User: The target is a 50S ribosomal protein L7ae-like protein from Oscillospiraceae, and the binder is a nanobody.

Target sequence: MCRSMPMYRRKKMSSKLTDCDNLVVGVRQAKRLLSERNVSKAYIAKDADPYITDPIIKKLKKLDIETEMVPSKKELGKMCKIDVDAAIAVIKKN

Starting nanobody: QVQLQESGGGLVQAGGSLRLSCAASGSTIKDRSVGWYRQAPGKQREFVAISLLSRTDYAGSVKGRFTISRDNAKNTVYLQMNSLEPEDTAVYYCNVWVGLEEYWGQGTQVTVSA

Where is the site?

Reply: It spans strands, helices and loops of the target, mixing nonpolar residues such as Met69 and Met79 with charged ones such as Glu68 and Lys78. All structures and binding effects here come from a computer model, with nothing measured. Numbering is sequential along each chain and follows no antibody scheme.

User: What does Leu100Tyr do in the nanobody's CDR3?

Reply: Predicted binding is stronger, and this variant becomes the working design. Leucine rests against the target's Thr67 and Met69. Tyrosine keeps those contacts, reaches Ile57 and Lys61, and hydrogen-bonds to Thr67. Its larger ring and polar tip seem to suit this partly nonpolar patch.

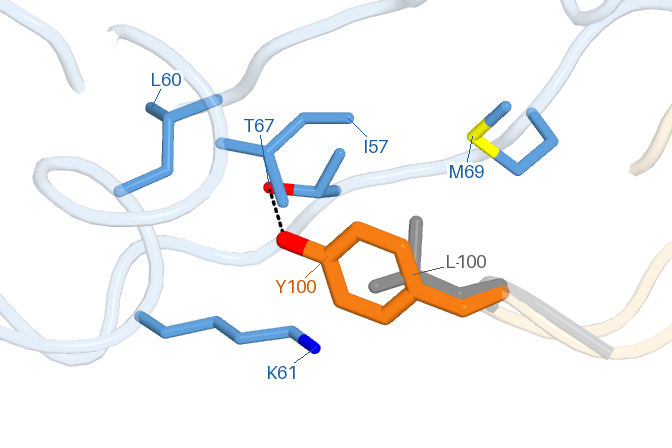
Leu100Tyr, with the old side chain gray, the new one orange, and target residues including Ile57, Lys61 and Thr67 blue. Only one of the repeated predictions is pictured each time, with dashes for its possible hydrogen bonds; only those that persist from model to model count as bonds in the text.

User: And Leu52Phe, in CDR2?

Reply: It ranks lower, so leucine stays. Both side chains touch the target's Val70 and Met79, but phenylalanine loses the contact with Tyr43. A branched shape may fit here better than a flat ring.

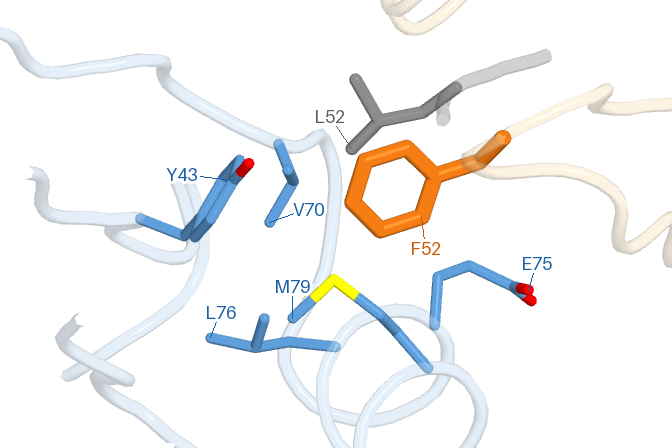
Leu52Phe beside target Tyr43, Val70 and Met79.

User: What about Tyr100Gly?

Reply: By the model, it is far less likely to bind. No reliable pose emerges, plausibly because glycine has nothing to replace the ring lying against target Ile57, Lys61, Thr67 and Met69.

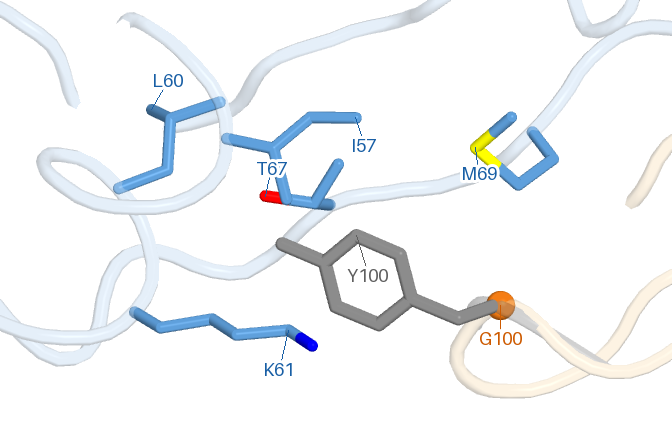
Tyr100Gly, overlaid on the working design's pose, near target Ile57 and Met69.

User: How does Tyr100Trp compare?

Reply: Predicted binding is weaker. Tryptophan touches the same target residues but lacks the hydrogen bond to Thr67. Either that loss or the bulkier ring could be responsible.

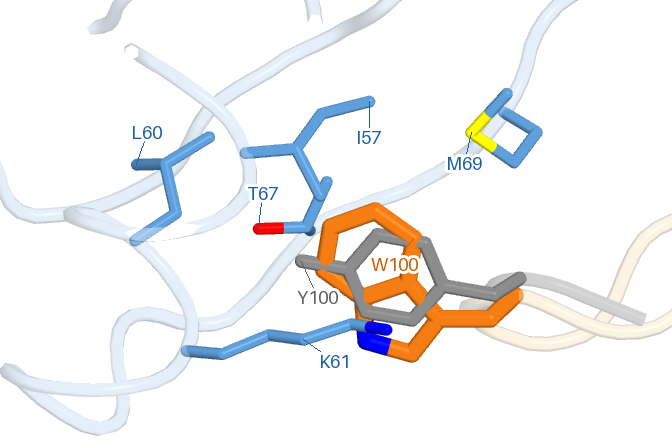
Tyr100Trp with target Ile57, Lys61, Thr67 and Met69.

User: And Tyr100Arg?

Reply: This variant ranks far lower, and the model cannot place it with confidence. Arginine gives up the aromatic ring and might bring positive charge too near target Lys61.

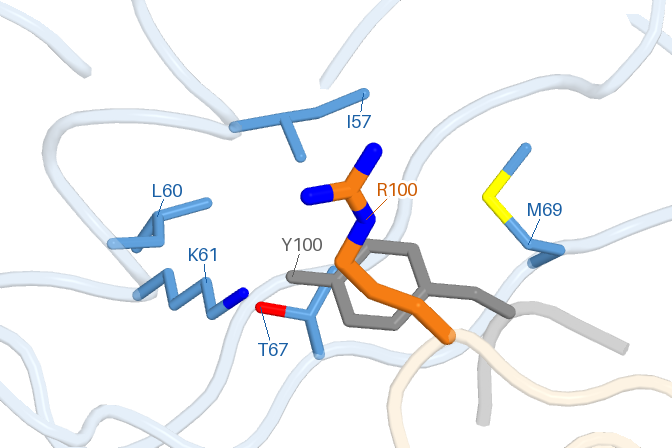
Tyr100Arg near target Ile57, Lys61 and Thr67.

User: What happens with Asp31Trp in CDR1?

Reply: The model finds it less likely to bind. Aspartate only grazes target Lys41 and Glu68, and tryptophan only grazes Lys41 and Tyr43. Such faint contacts do not explain the drop.

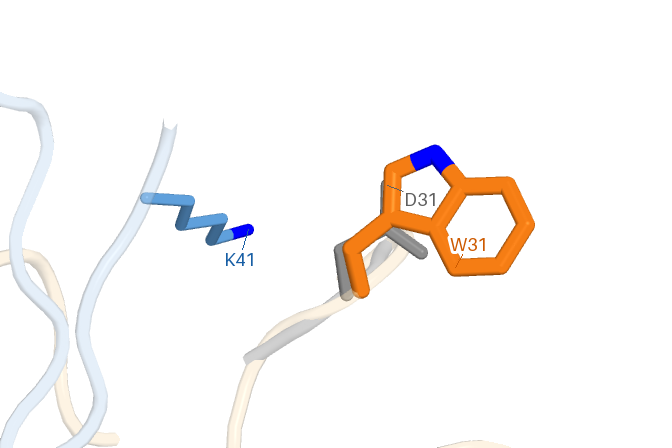
Asp31Trp beside target Lys41.

User: What does Arg55Gly do in CDR2?

Reply: Predicted binding is much weaker, with no dependable pose. Arginine lies against target Met79 and Lys81 and hydrogen-bonds to the backbone of Lys78. Glycine removes that side chain and may also loosen the loop.

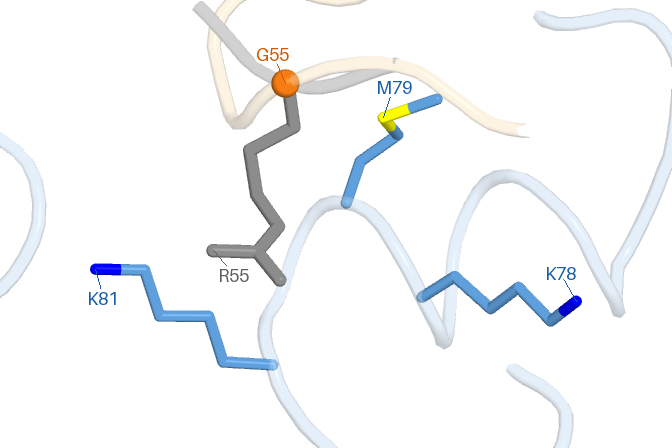
Arg55Gly, overlaid on the working design's pose, near target Lys78, Met79 and Lys81.

User: And Gly99Leu, in CDR3?

Reply: It ranks lower. The nanobody's backbone here hydrogen-bonds to target Glu68 and to the backbone of Met69 both before and after, so the contacts leave the decline unexplained.

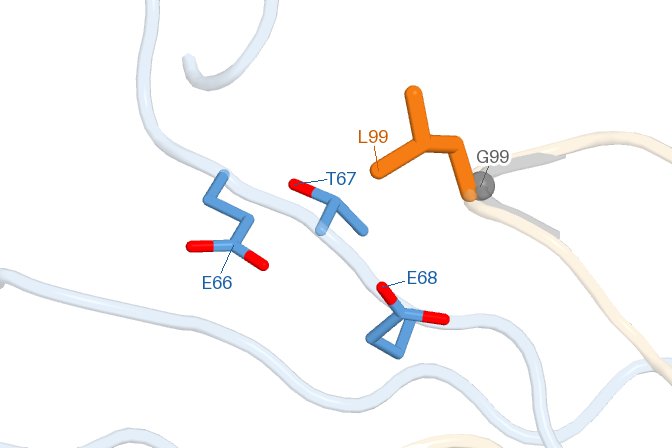
Gly99Leu beside target Glu66, Thr67 and Glu68.

User: How does Arg32Lys fare in CDR1?

Reply: Predicted binding is about the same, and the working design keeps arginine. Lysine preserves the salt bridge to target Glu68, suggesting that either positive side chain serves. The nanobody's Asp31 also gains a salt bridge to target Lys41 but approaches the negative Glu66 and Glu68, effects that may cancel.

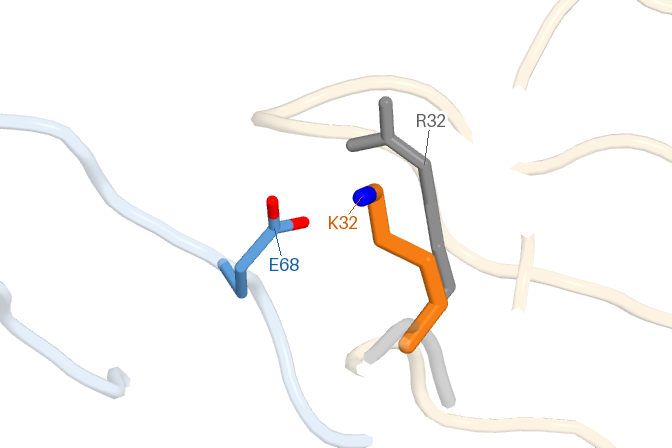
Arg32Lys beside target Glu68.

User: What about Arg55Ala?

Reply: It ranks about level and is not carried forward. Alanine merely brushes target Lys78 and Met79, while the nanobody's Asp57 gains a salt bridge to target Lys74. That bridge, or removing a positive charge near target Lys81, may offset the lost contacts. Since alanine is tolerated, glycine's problem may be its flexibility.

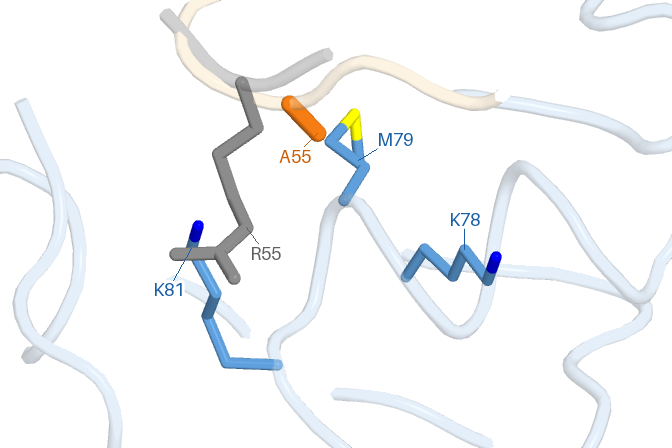
Arg55Ala with target Lys78, Met79 and Lys81.

User: And Tyr100Asp?

Reply: Binding is far less likely, by the model, which settles on no trustworthy arrangement. A short, charged side chain probably cannot cover target Ile57 and Met69 as tyrosine does.

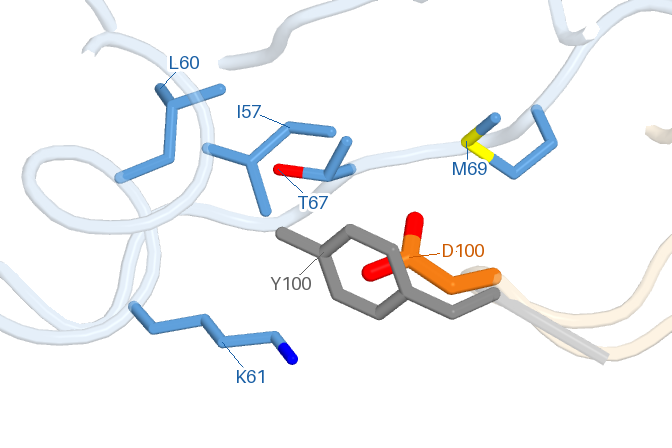
Tyr100Asp, overlaid on the working design's pose, near target Ile57 and Met69.

User: What comes of Asp57Tyr in the nanobody's CDR2?

Reply: It ranks far lower. Aspartate forms a salt bridge with target Lys78, despite sitting near the negative Glu75. The variant's placement is uncertain, so lost charge pairing and added bulk are only possible causes.

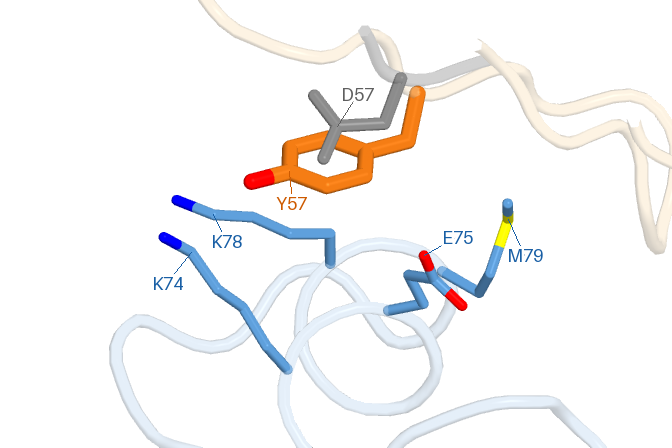
Asp57Tyr near target Lys74, Glu75 and Lys78.

User: What about Ser33Phe in CDR1?

Reply: This variant ranks higher and becomes the working design, retaining Tyr100. Serine scarcely reaches target Met69 and Pro71, whereas phenylalanine sits against Val70, Pro71 and Glu75, apparently filling spare room.

Other contacts rearrange and may contribute. The nanobody gains hydrogen bonds from its Asp31 backbone to target Tyr43 and from its framework Tyr37 to target Glu75, and its Leu53 meets target Asp21. Meanwhile, its Ile50 leaves target Pro71, its Leu52 leaves target Val70, and its Arg55 loses the bond to target Lys78.

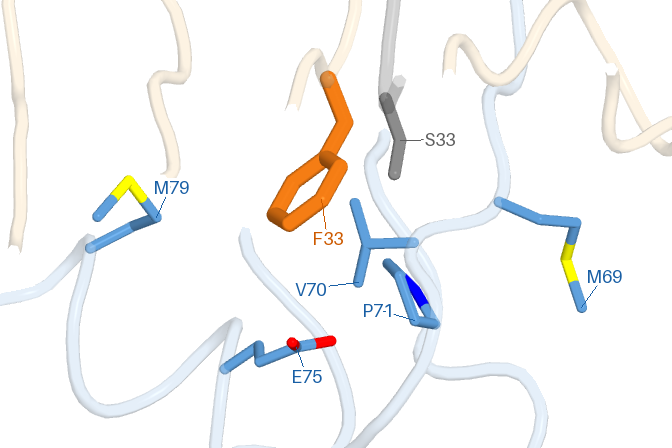
Ser33Phe with target Val70, Pro71 and Glu75.

User: And Ile50Phe, in CDR2?

Reply: Predicted binding weakens. Isoleucine touches target Glu75 and Met79, and phenylalanine trades Met79 for Lys78. The larger ring may displace the loop, since the nanobody's Leu53 and Arg55 both lose contact with target Asp21, and Arg55 approaches the target's positive Lys81.

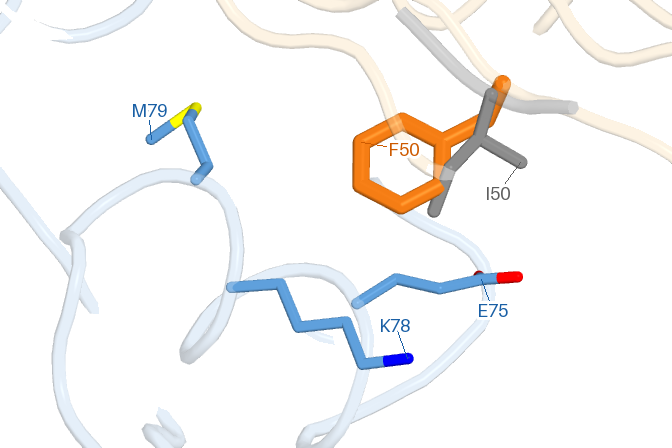
Ile50Phe beside target Glu75, Lys78 and Met79.

User: How does Phe33Arg do?

Reply: It ranks far lower. Arginine still touches target Val70 and Pro71 and forms a salt bridge with Glu75. However, the nanobody's Tyr37 loses its bond to that glutamate, and its Leu53 and Arg55 part from target Asp21. The new salt bridge seems not to repay the surrounding disruption.

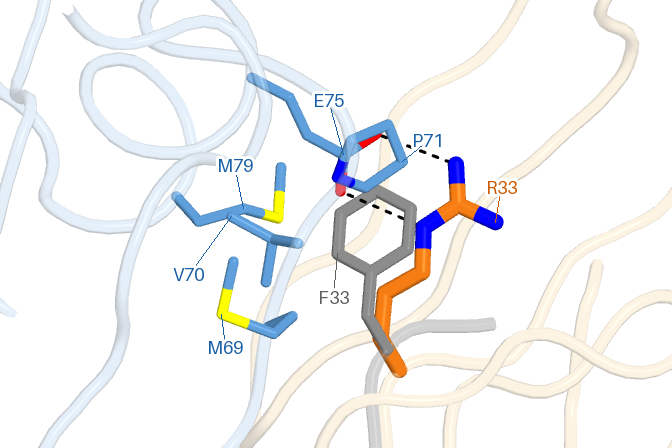
Phe33Arg with target Val70, Pro71 and Glu75.

User: And Phe33Leu?

Reply: The model rates it much less likely to bind and finds no convincing pose. Being nonpolar appears insufficient here: the surface at target Val70, Pro71 and Glu75 may need the broad ring.

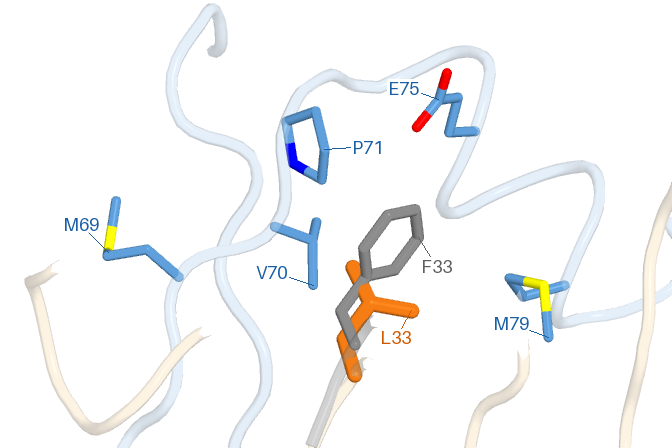
Phe33Leu near target Val70, Pro71 and Glu75.

User: What does Gly99Glu do?

Reply: Predicted binding is essentially unchanged, so glycine stays. The backbone hydrogen bonds to target Glu68 and Met69 persist. This position evidently has room for a side chain, though the contacts do not show why glutamate is tolerated better than leucine.

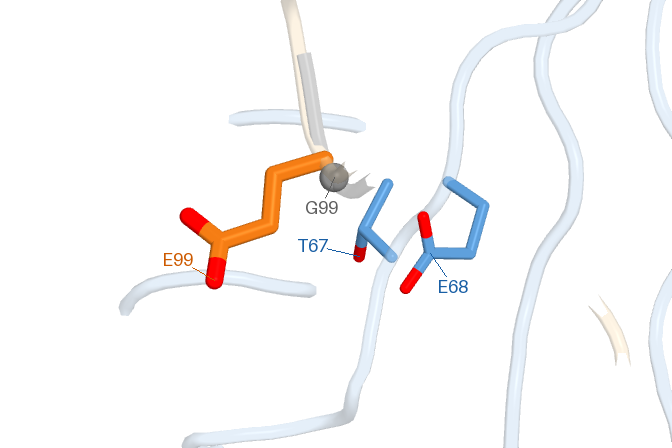
Gly99Glu beside target Thr67 and Glu68.

User: What about Arg55Trp?

Reply: The variant ranks far lower. In the current working design, arginine forms a salt bridge with target Asp21, touches Leu23 and Met79, and hydrogen-bonds to the Met79 backbone. Tryptophan instead lies against target Met1, Glu75, Lys78 and Met79. The nanobody shifts, perhaps to accommodate the ring, and its Phe33, Tyr37 and Ile50 all lose contacts with target Glu75.

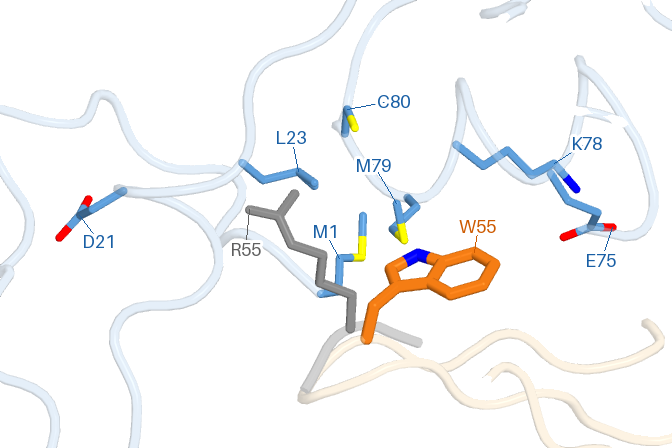
Arg55Trp among target Met1, Asp21, Glu75, Lys78 and Met79.

User: And Arg32Glu?

Reply: Predicted binding is far weaker, and no credible complex emerges. Reversing the charge presumably turns the salt bridge with target Glu68 into repulsion, which fits the tolerance for lysine.

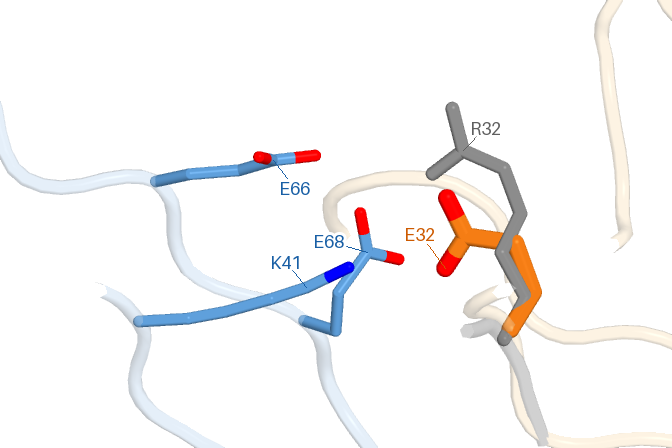
Arg32Glu, overlaid on the working design's pose, near target Lys41, Glu66 and Glu68.

User: Which design ranks highest overall?

Reply: The one carrying Leu100Tyr and Ser33Phe. It ranks far above the start, and the model has moderate confidence in its interface.

Final sequence: QVQLQESGGGLVQAGGSLRLSCAASGSTIKDRFVGWYRQAPGKQREFVAISLLSRTDYAGSVKGRFTISRDNAKNTVYLQMNSLEPEDTAVYYCNVWVGYEEYWGQGTQVTVSA

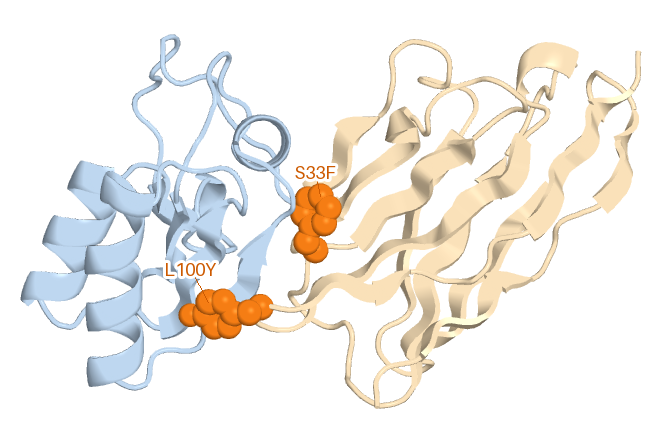
The whole final complex, with the target pale blue, the nanobody pale orange, and its Phe33 and Tyr100 side chains as orange spheres.

User: What does this target want from a binder?

Reply: The predictions favor aromatic rings at nanobody positions 33 and 100. Phe33 covers target Val70, Pro71 and Glu75, while Tyr100 covers target Ile57, Lys61, Thr67 and Met69. Tyrosine's hydrogen bond to Thr67 is absent from the final model, so its shape may matter more than that bond.

Around these, the predictions favor a positive side chain at nanobody position 32 facing target Glu68, aspartate at 57 beside target Lys78, and branched nonpolar residues at 50 and 52 against target Met79. Position 99 bonds through its backbone and accepts glycine or glutamate. Arginine suits position 55, where alanine is comparable in the Ser33 background. The nanobody's Trp97 and Tyr37 also make contacts, but no variant tests them.

The nanobody edits to avoid, by the model, are a negative charge at 32, leucine or arginine at 33, and glycine or tryptophan at 55. Glycine or a charged residue at 100 is also very costly, with tryptophan there and leucine at 99 less so. Aromatic bulk is favored only in particular places, as the rings tried at 31, 50, 52 and 57 all rank lower.